# Tuning a nanobody against a secondary thiamine-phosphate synthase

The target is the secondary thiamine-phosphate synthase enzyme from Bacillota.

Target sequence: MLHKLQLQSSSRDQMIDITHEVRTVIEQEKVRNGVVTVYCPHTTAGITINENADPDVVRDFLMRLDEVYPWQHPKYRHAEGNSAAHLKASTVGASQTVPVVEGRLMLGTWQGIYFCEFDGPRKRTFYVKAQRD

Starting nanobody, numbered sequentially along the chain: EVQLVESGGGLVQPGGSLTLSCAASGFTSIPPVMAWYRQAPGKKRELVAGVSSNGITIYMDSVKGRFTISRDNAKNSVYLQMNSLRAEDTAVYYCAADAEVAIGEWEFYWGQGTLVTVSS

A model of the two together, with the target as the first chain:
């Protein structure tokens, strides 16, 4: 079953740990063994897996990504002026799939699932789909 | 020792309203998710609504628009406002919350339940 979740981002660039929300979907679906897919349907946001223990990992990630794709660039041509958000979103990707084993997400100790906002603050939607083996 | 204590259940007529409350104690940090589940006689326990510390909410389809979940992170409390109650909402309602049981390992803890009966 496809689960629709909504969140509100609070800044232009933000990584929001959604691991526990994904865990709630798995518990509701009673998936013991299978996979879960987390999908962002926005062209200016994405889904990634990274460390959720040290907040400096997120800080360095967002800082460096903004250096690679600065908000303003004299050659950007997109009329809405948010080309950097589109580039960042494609760099992280729109989805992640994680195995479910014995009712639990198969994540390493330090791994979290992030919703990555690149054009906030905004109300956003993401989807979680669990599939049994 | 983690505890979840529900209150606010009772007997109500169809179309009526109730507010359920759940106070969490003994958690070492704010639970990332707090939720209400319900179990009617002879049925499996099902999620009614959930809310994360980030404000992300989930509702089962049959209660969307009638029930509202909210939380107070300072009090580690979660609330369920139930409006337009129907006979099918009759169940024992359980509070649940996430807690870390080991580094990187999370489990839901459950309260004892509070009975909601919707009947004339």
């Amino acid at each position: 079953m496809l689960h629709k979740l909504q969140l509100q981002s609070s800044s232009r660039d933000q990584m929001i740990d959604i691991t526990h929300e994904v865990r709630t979907v798995i518990e509701q679906e009673k998936v013991r063994n299978g996979v879960v897919t987390v999908y962002c349907p926005h062209t200016t946001a994405g889904i990634t897996i990274n460390e959720n223990a040290d907040p400096d990992v997120v800080r360095d990630f967002l800082m460096r990504l903004d250096e690679v794709y600065p908000w303003q660039h004299p050659k950007y041509r997109h009329a809405e002026g948010n080309s950097a958000a589109h580039l960042k979103a494609s760099t992280v990707g729109a989805s992640q799939t994680v195995p479910v084993v014995e009712g639990r997400l198969m994540l390493g100790t330090w791994q979290g699932i992030y919703f990555c906002e690149f054009d906030g603050p905004r109300k956003r939607t993401f989807y979680v789909k669990a599939q049994r083996d | 020792e983690v505890q979840l204590v529900e209150s606010g259940g009772g007997l109500v007529q169809p179309g009526g309203s109730l507010t359920l409350s759940c106070a969490a104690s003994g958690f070492t940090s704010i639970p990332p998710v707090m939720a209400w589940y319900r179990q009617a006689p002879g049925k499996k326990r099902e999620l009614v609504a959930g809310v994360s510390s980030n404000g992300i909410t989930i509702y089962m389809d049959s209660v969307k628009g009638r029930f509202t979940i909210s939380r107070d992170n300072a009090k580690n409390s979660v609330y369920l406002q139930m409006n337009s109650l129907r006979a099918e909402d009759t169940a024992v309602y359980y509070c649940a919350a996430d807690a870390e049981v080991a580094i990187g390992e999370w489990e839901f803890y459950w309260g004892q339940g509070t009975l909601v009966t919707v009947s004339s």

All structures and effects described here come from computational predictions, and none has been confirmed by experiment.

## 1. Ile58Met/Glu107Trp

In the starting nanobody, our first parent, Ile58 of CDR2 rests against target Leu5, while Glu107 of CDR3 forms a salt bridge with target Arg104. The double mutant ranks lower and is set aside. It has no reliable placement on the target. Losing the charge pair is a plausible cause, but the two changes cannot be separated.

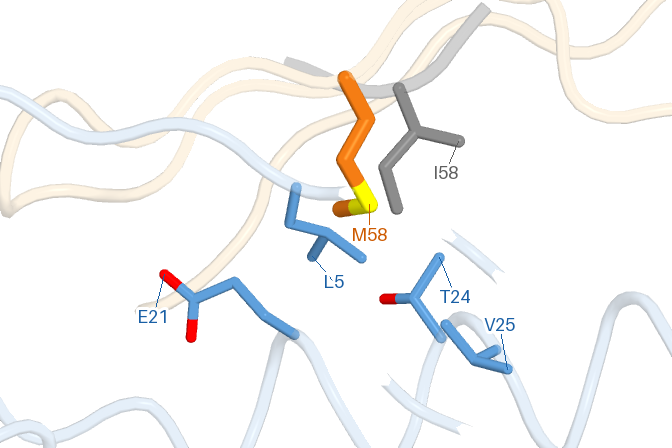
Ile58Met beside target Leu5, Glu21, Thr24 and Val25, with the old side chain gray, the new one orange and target residues blue. Only one of the repeated predictions is pictured each time, with dashes for its possible hydrogen bonds; a bond that most other predictions lack is treated as absent in the text.

## 2. Ala102Gly

Ala102 sits in CDR3 and makes no persistent contact with the target. Removing its methyl group leaves the ranking essentially unchanged, and the parent stays. Glycine finds no lasting partner either, so this side chain probably contributes little.

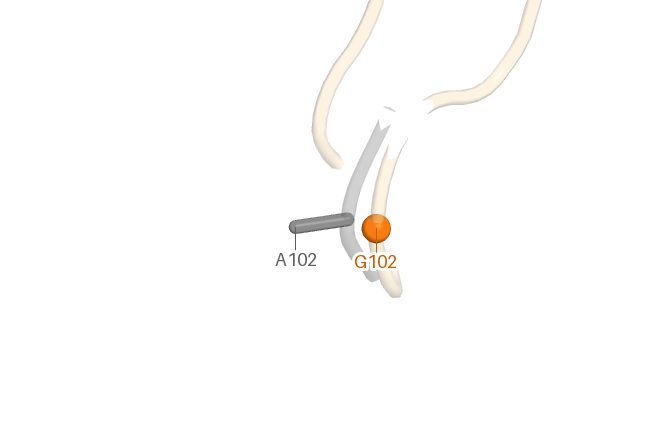
Ala102Gly, with no target residue near enough to be drawn.

## 3. Gly104Val

Further along CDR3, Gly104 just grazes target Thr109. Valine is predicted to destabilize the complex and is not kept. The mutant does not dock convincingly, perhaps because a β-branched side chain restricts a loop conformation that glycine adopts easily.

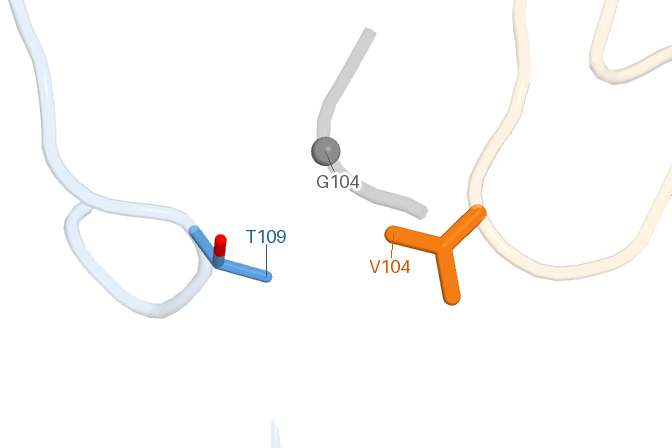
Gly104Val laid onto the parent's pose, next to target Thr109.

## 4. Pro32Tyr

Pro32 of CDR1 lies against the ring of target His20. The tyrosine mutant underperforms in silico, so proline remains. No dependable pose emerges, and my guess is that the spot suits a compact, rigid ring better than a long aromatic side chain.

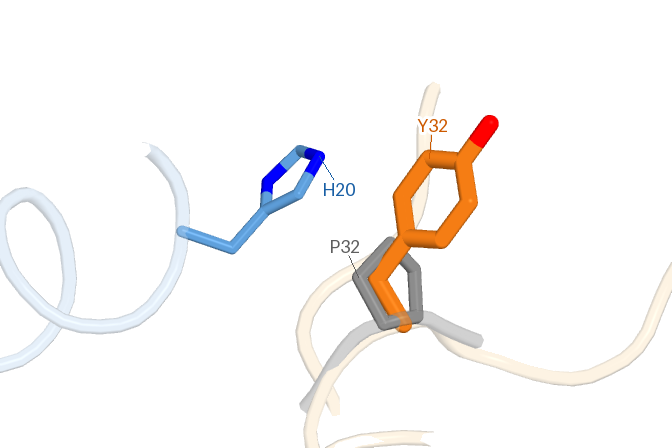
Pro32Tyr with target His20.

## 5. Ile56Asn

Ile56 of CDR2 nestles among target Leu5, Leu7, Glu21 and Phe126. With asparagine the modelled interaction gets weaker, and the change is dropped. The binding geometry becomes uncertain. A polar amide is probably a poor match for this largely hydrophobic patch, where it would shed water for little return.

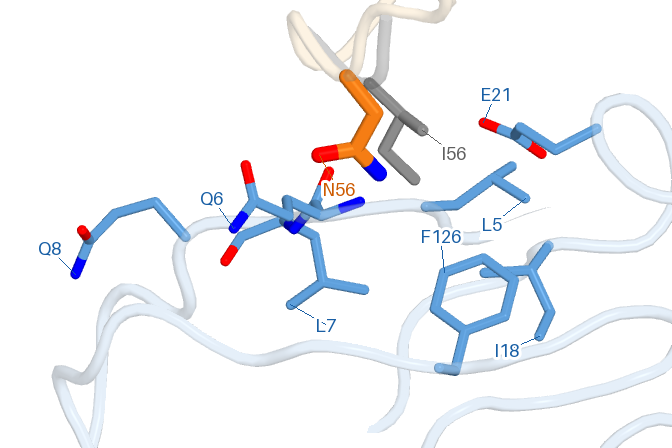
Ile56Asn superposed on the parent's pose, among target Leu5, Gln6, Leu7, Gln8, Ile18, Glu21 and Phe126.

## 6. Gly104Asn/Trp106Tyr

In CDR3, Gly104 skims target Thr109, while Trp106 leans on target His20 and Arg23 and makes a backbone hydrogen bond to target Arg104. The mutant ranks about level with the parent, which is retained.

Asn104 brushes target Thr109 and Trp110. Tyr106 still covers target His20, and its backbone now bonds to target Arg23. Both changes may be neutral, or their effects may cancel.

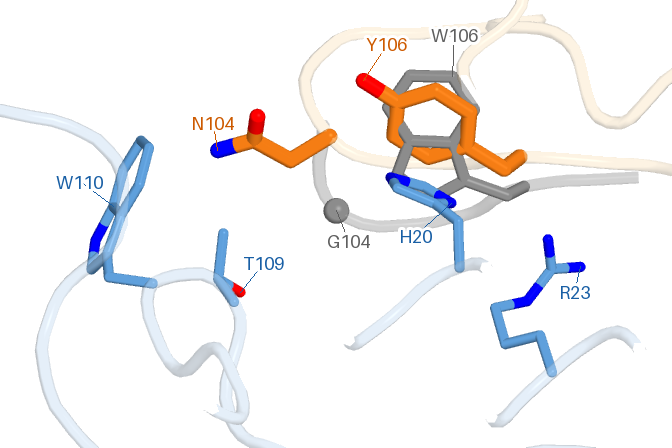
Gly104Asn/Trp106Tyr with target His20, Arg23, Thr109 and Trp110.

## 7. Asp98Tyr

Asp98, at the start of CDR3, hydrogen-bonds to target His20. Tyrosine here ranks lower and is discarded. There is no trustworthy pose to inspect, but a bulky phenol seems unlikely to reproduce the short carboxylate's bond.

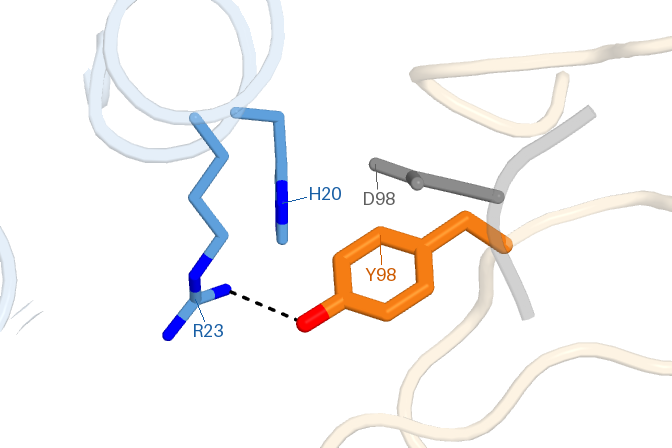
Asp98Tyr near target His20 and Arg23.

## 8. Asp98Asn

The same Asp98, partner of target His20, now becomes a neutral amide of similar size. The change is predicted to destabilize the complex, so aspartate stays. Again the nanobody lacks a well-defined placement. Since asparagine preserves the shape and can still form hydrogen bonds, the negative charge itself probably matters.

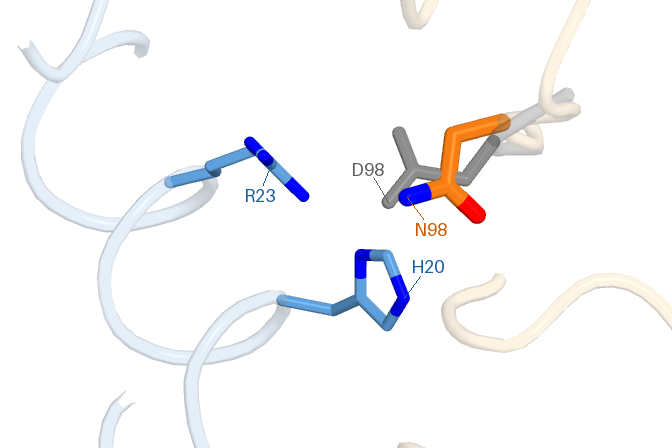
Asp98Asn near target His20 and Arg23.

## 9. Ile103Leu/Gly104Asn

Ile103 of CDR3 sits against target Trp110, and its neighbour Gly104 lightly contacts target Thr109. This mutant outperforms the parent in silico and takes its place.

Leu103 only grazes target Thr109, whereas Asn104 settles against that residue and hydrogen-bonds to its backbone. The new bond is an attractive explanation, but Asn104 does not make it in mutant 6. Leucine may help position the loop, so the credit belongs to the pair.

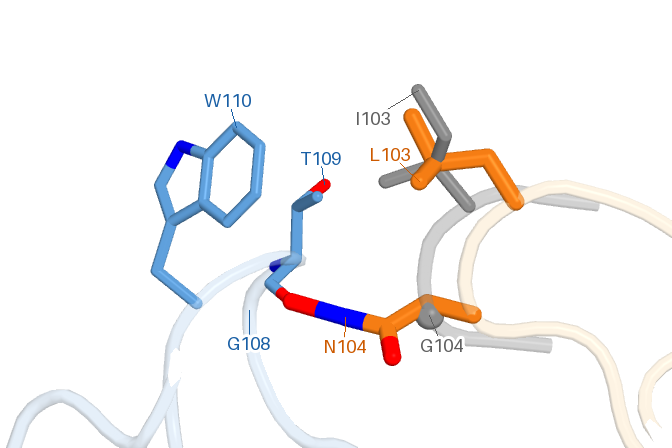
Ile103Leu/Gly104Asn alongside target Gly108, Thr109 and Trp110.

## 10. Ile56Val

Back in CDR2, Ile56 contacts target Leu5, Leu7, Glu21 and Phe126, and valine shortens it by one carbon. The modelled interaction gets stronger, making this the new parent.

Val56 keeps the same partners. Nearby, binder Asn54 gains contact with target Ile16 and recovers a hydrogen bond to the backbone of target Asp17, also seen in the starting design. Unlike asparagine at position 56, valine preserves the hydrophobic character, and its smaller size may let the loop sit closer.

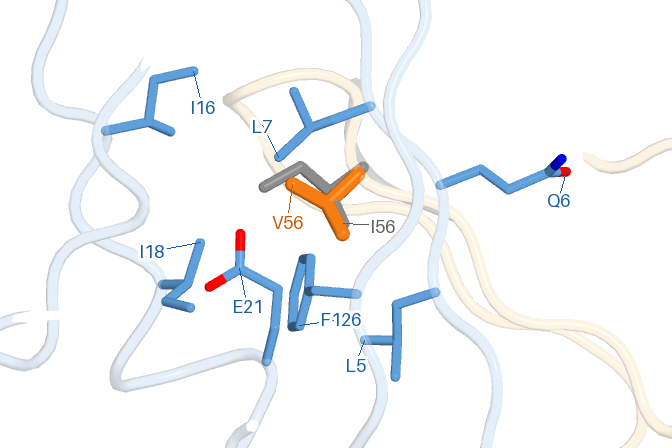
Ile56Val among target Leu5, Gln6, Leu7, Ile16, Ile18, Glu21 and Phe126.

## 11. Phe108Trp

Phe108 of CDR3 lies along a target helix, touching Arg23, Thr24 and Glu27. Tryptophan is predicted to stabilize the complex and is carried forward.

Trp108 both rests on target Glu27 and hydrogen-bonds to it, consistent with indole offering an NH donor that a phenyl ring lacks. The pose also shifts. Binder Asn54 gains a hydrogen bond to target Glu21, binder Ile58 reaches target Thr24, and binder Tyr59 replaces binder Leu47 in making a backbone hydrogen bond to target Gln28. Binder Val33 and Val56 lose touch with target Glu21 and Phe126, respectively. The gain may reflect this reseating as much as the bond from Trp108.

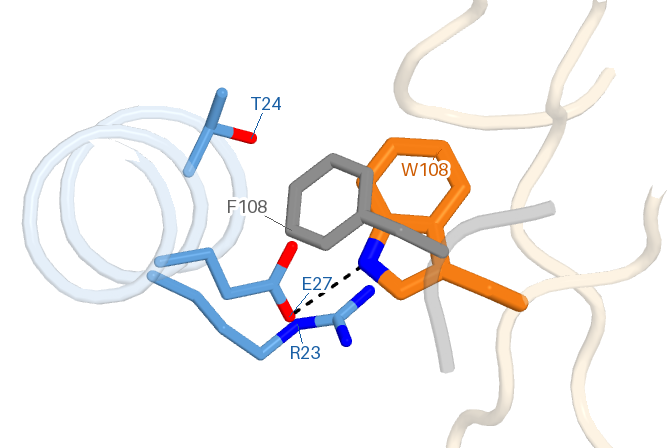
Phe108Trp against target Arg23, Thr24 and Glu27.

## 12. Trp106Tyr

In the current parent, Trp106 of CDR3 presses against target His20. Tyrosine, now tested alone, ranks far lower, and tryptophan is kept.

Tyr106 still touches the histidine, but the contacts just gained by binder Asn54, Ile58 and Tyr59 disappear. Binder Leu47 regains its bond to target Gln28 and meets target Thr24, while binder Val56 returns to target Phe126. The larger ring may be needed to support the shifted pose, which could explain why tyrosine appears tolerable in mutant 6.

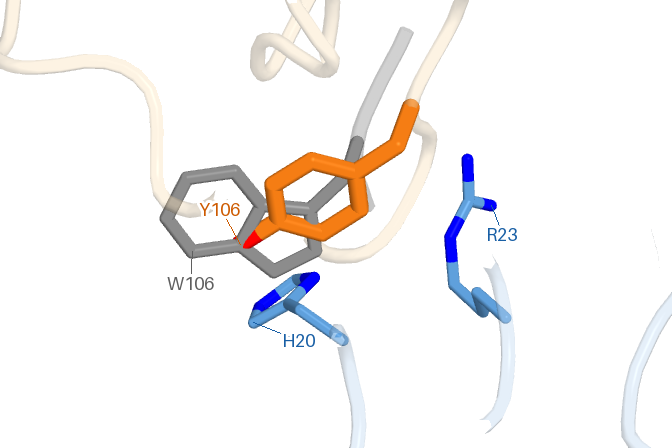
Trp106Tyr with target His20 and Arg23.

## 13. Ser52Glu

Ser52 of CDR2 sits snugly against target Glu21 and hydrogen-bonds to it. With glutamate the modelled interaction gets much weaker, so the parent stands. No convincing bound arrangement is found. The likely trouble is a longer, negatively charged side chain pushed toward another carboxylate.

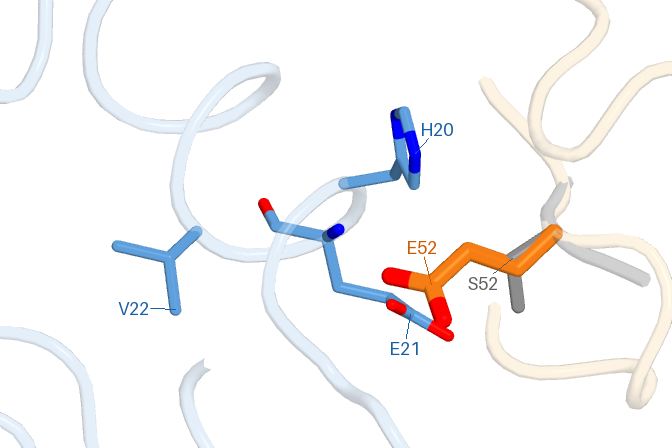
Ser52Glu laid onto the parent's pose, beside target His20, Glu21 and Val22.

## 14. Asp98Tyr

In this parent, Asp98 of CDR3 has a salt bridge to target Arg23 as well as its hydrogen bond to target His20. The mutant underperforms in silico by a wide margin and is rejected. As in mutant 7, its position on the target is unresolved, and the result again suggests that this site calls for a carboxylate.

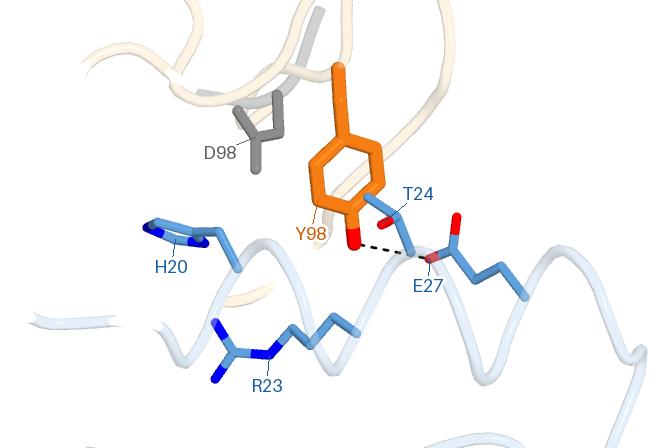
Asp98Tyr with target His20, Arg23, Thr24 and Glu27.

## 15. Leu103His

Leu103 of CDR3 now lies against target Thr109 and Trp110. Histidine leaves the predicted stability about the same, and leucine is retained. His103 only skims those residues, but binder Asn104 gains a hydrogen bond to the backbone of target Gln111, and binder Trp106 gains one to target His20. These bonds may offset the looser packing.

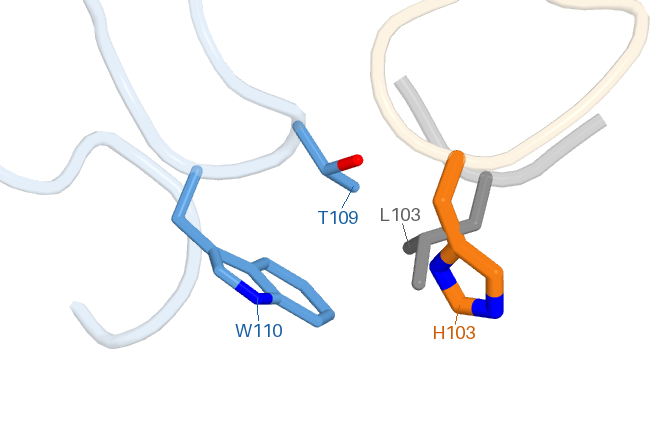
Leu103His next to target Thr109 and Trp110.

## The best design and what the target favors

The best design is mutant 11, which carries Ile56Val/Ile103Leu/Gly104Asn/Phe108Trp. It ranks far higher than the starting nanobody, although its interface is predicted with only moderate confidence.

Final sequence: EVQLVESGGGLVQPGGSLTLSCAASGFTSIPPVMAWYRQAPGKKRELVAGVSSNGVTIYMDSVKGRFTISRDNAKNSVYLQMNSLRAEDTAVYYCAADAEVALNEWEWYWGQGTLVTVSS

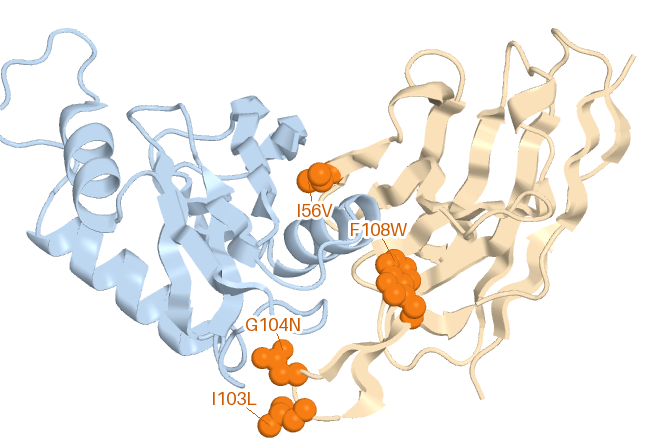
The whole final complex, with the target pale blue, the binder pale orange and side chains that differ from the start shown as orange spheres.

The predictions favor a binder built around the target's helical stretch from His20 to Gln28. Target His20 is enclosed by binder Pro32, Val33 and Trp106, while a carboxylate at binder position 98 engages both that histidine and target Arg23. The target's acidic residues suit neutral hydrogen-bond donors: small Ser52 and Asn54 for target Glu21, and Trp108 with framework Tyr37 for target Glu27.

Beside the helix, the patch around target Leu5 and Leu7 favors a compact hydrophobic side chain at binder position 56, with valine the best of those tried and Ile58 alongside. At target Thr109 and Trp110, the binder's Leu103/Asn104 pair supplies packing and a hydrogen bond to the backbone, though histidine at 103 does about as well.

In the binder, the predictions argue against a negative charge at 52, a polar amide at 56, loss of the carboxylate at 98, tyrosine at 32 and valine at 104. In the final design, they also strongly disfavor shrinking Trp106 to tyrosine.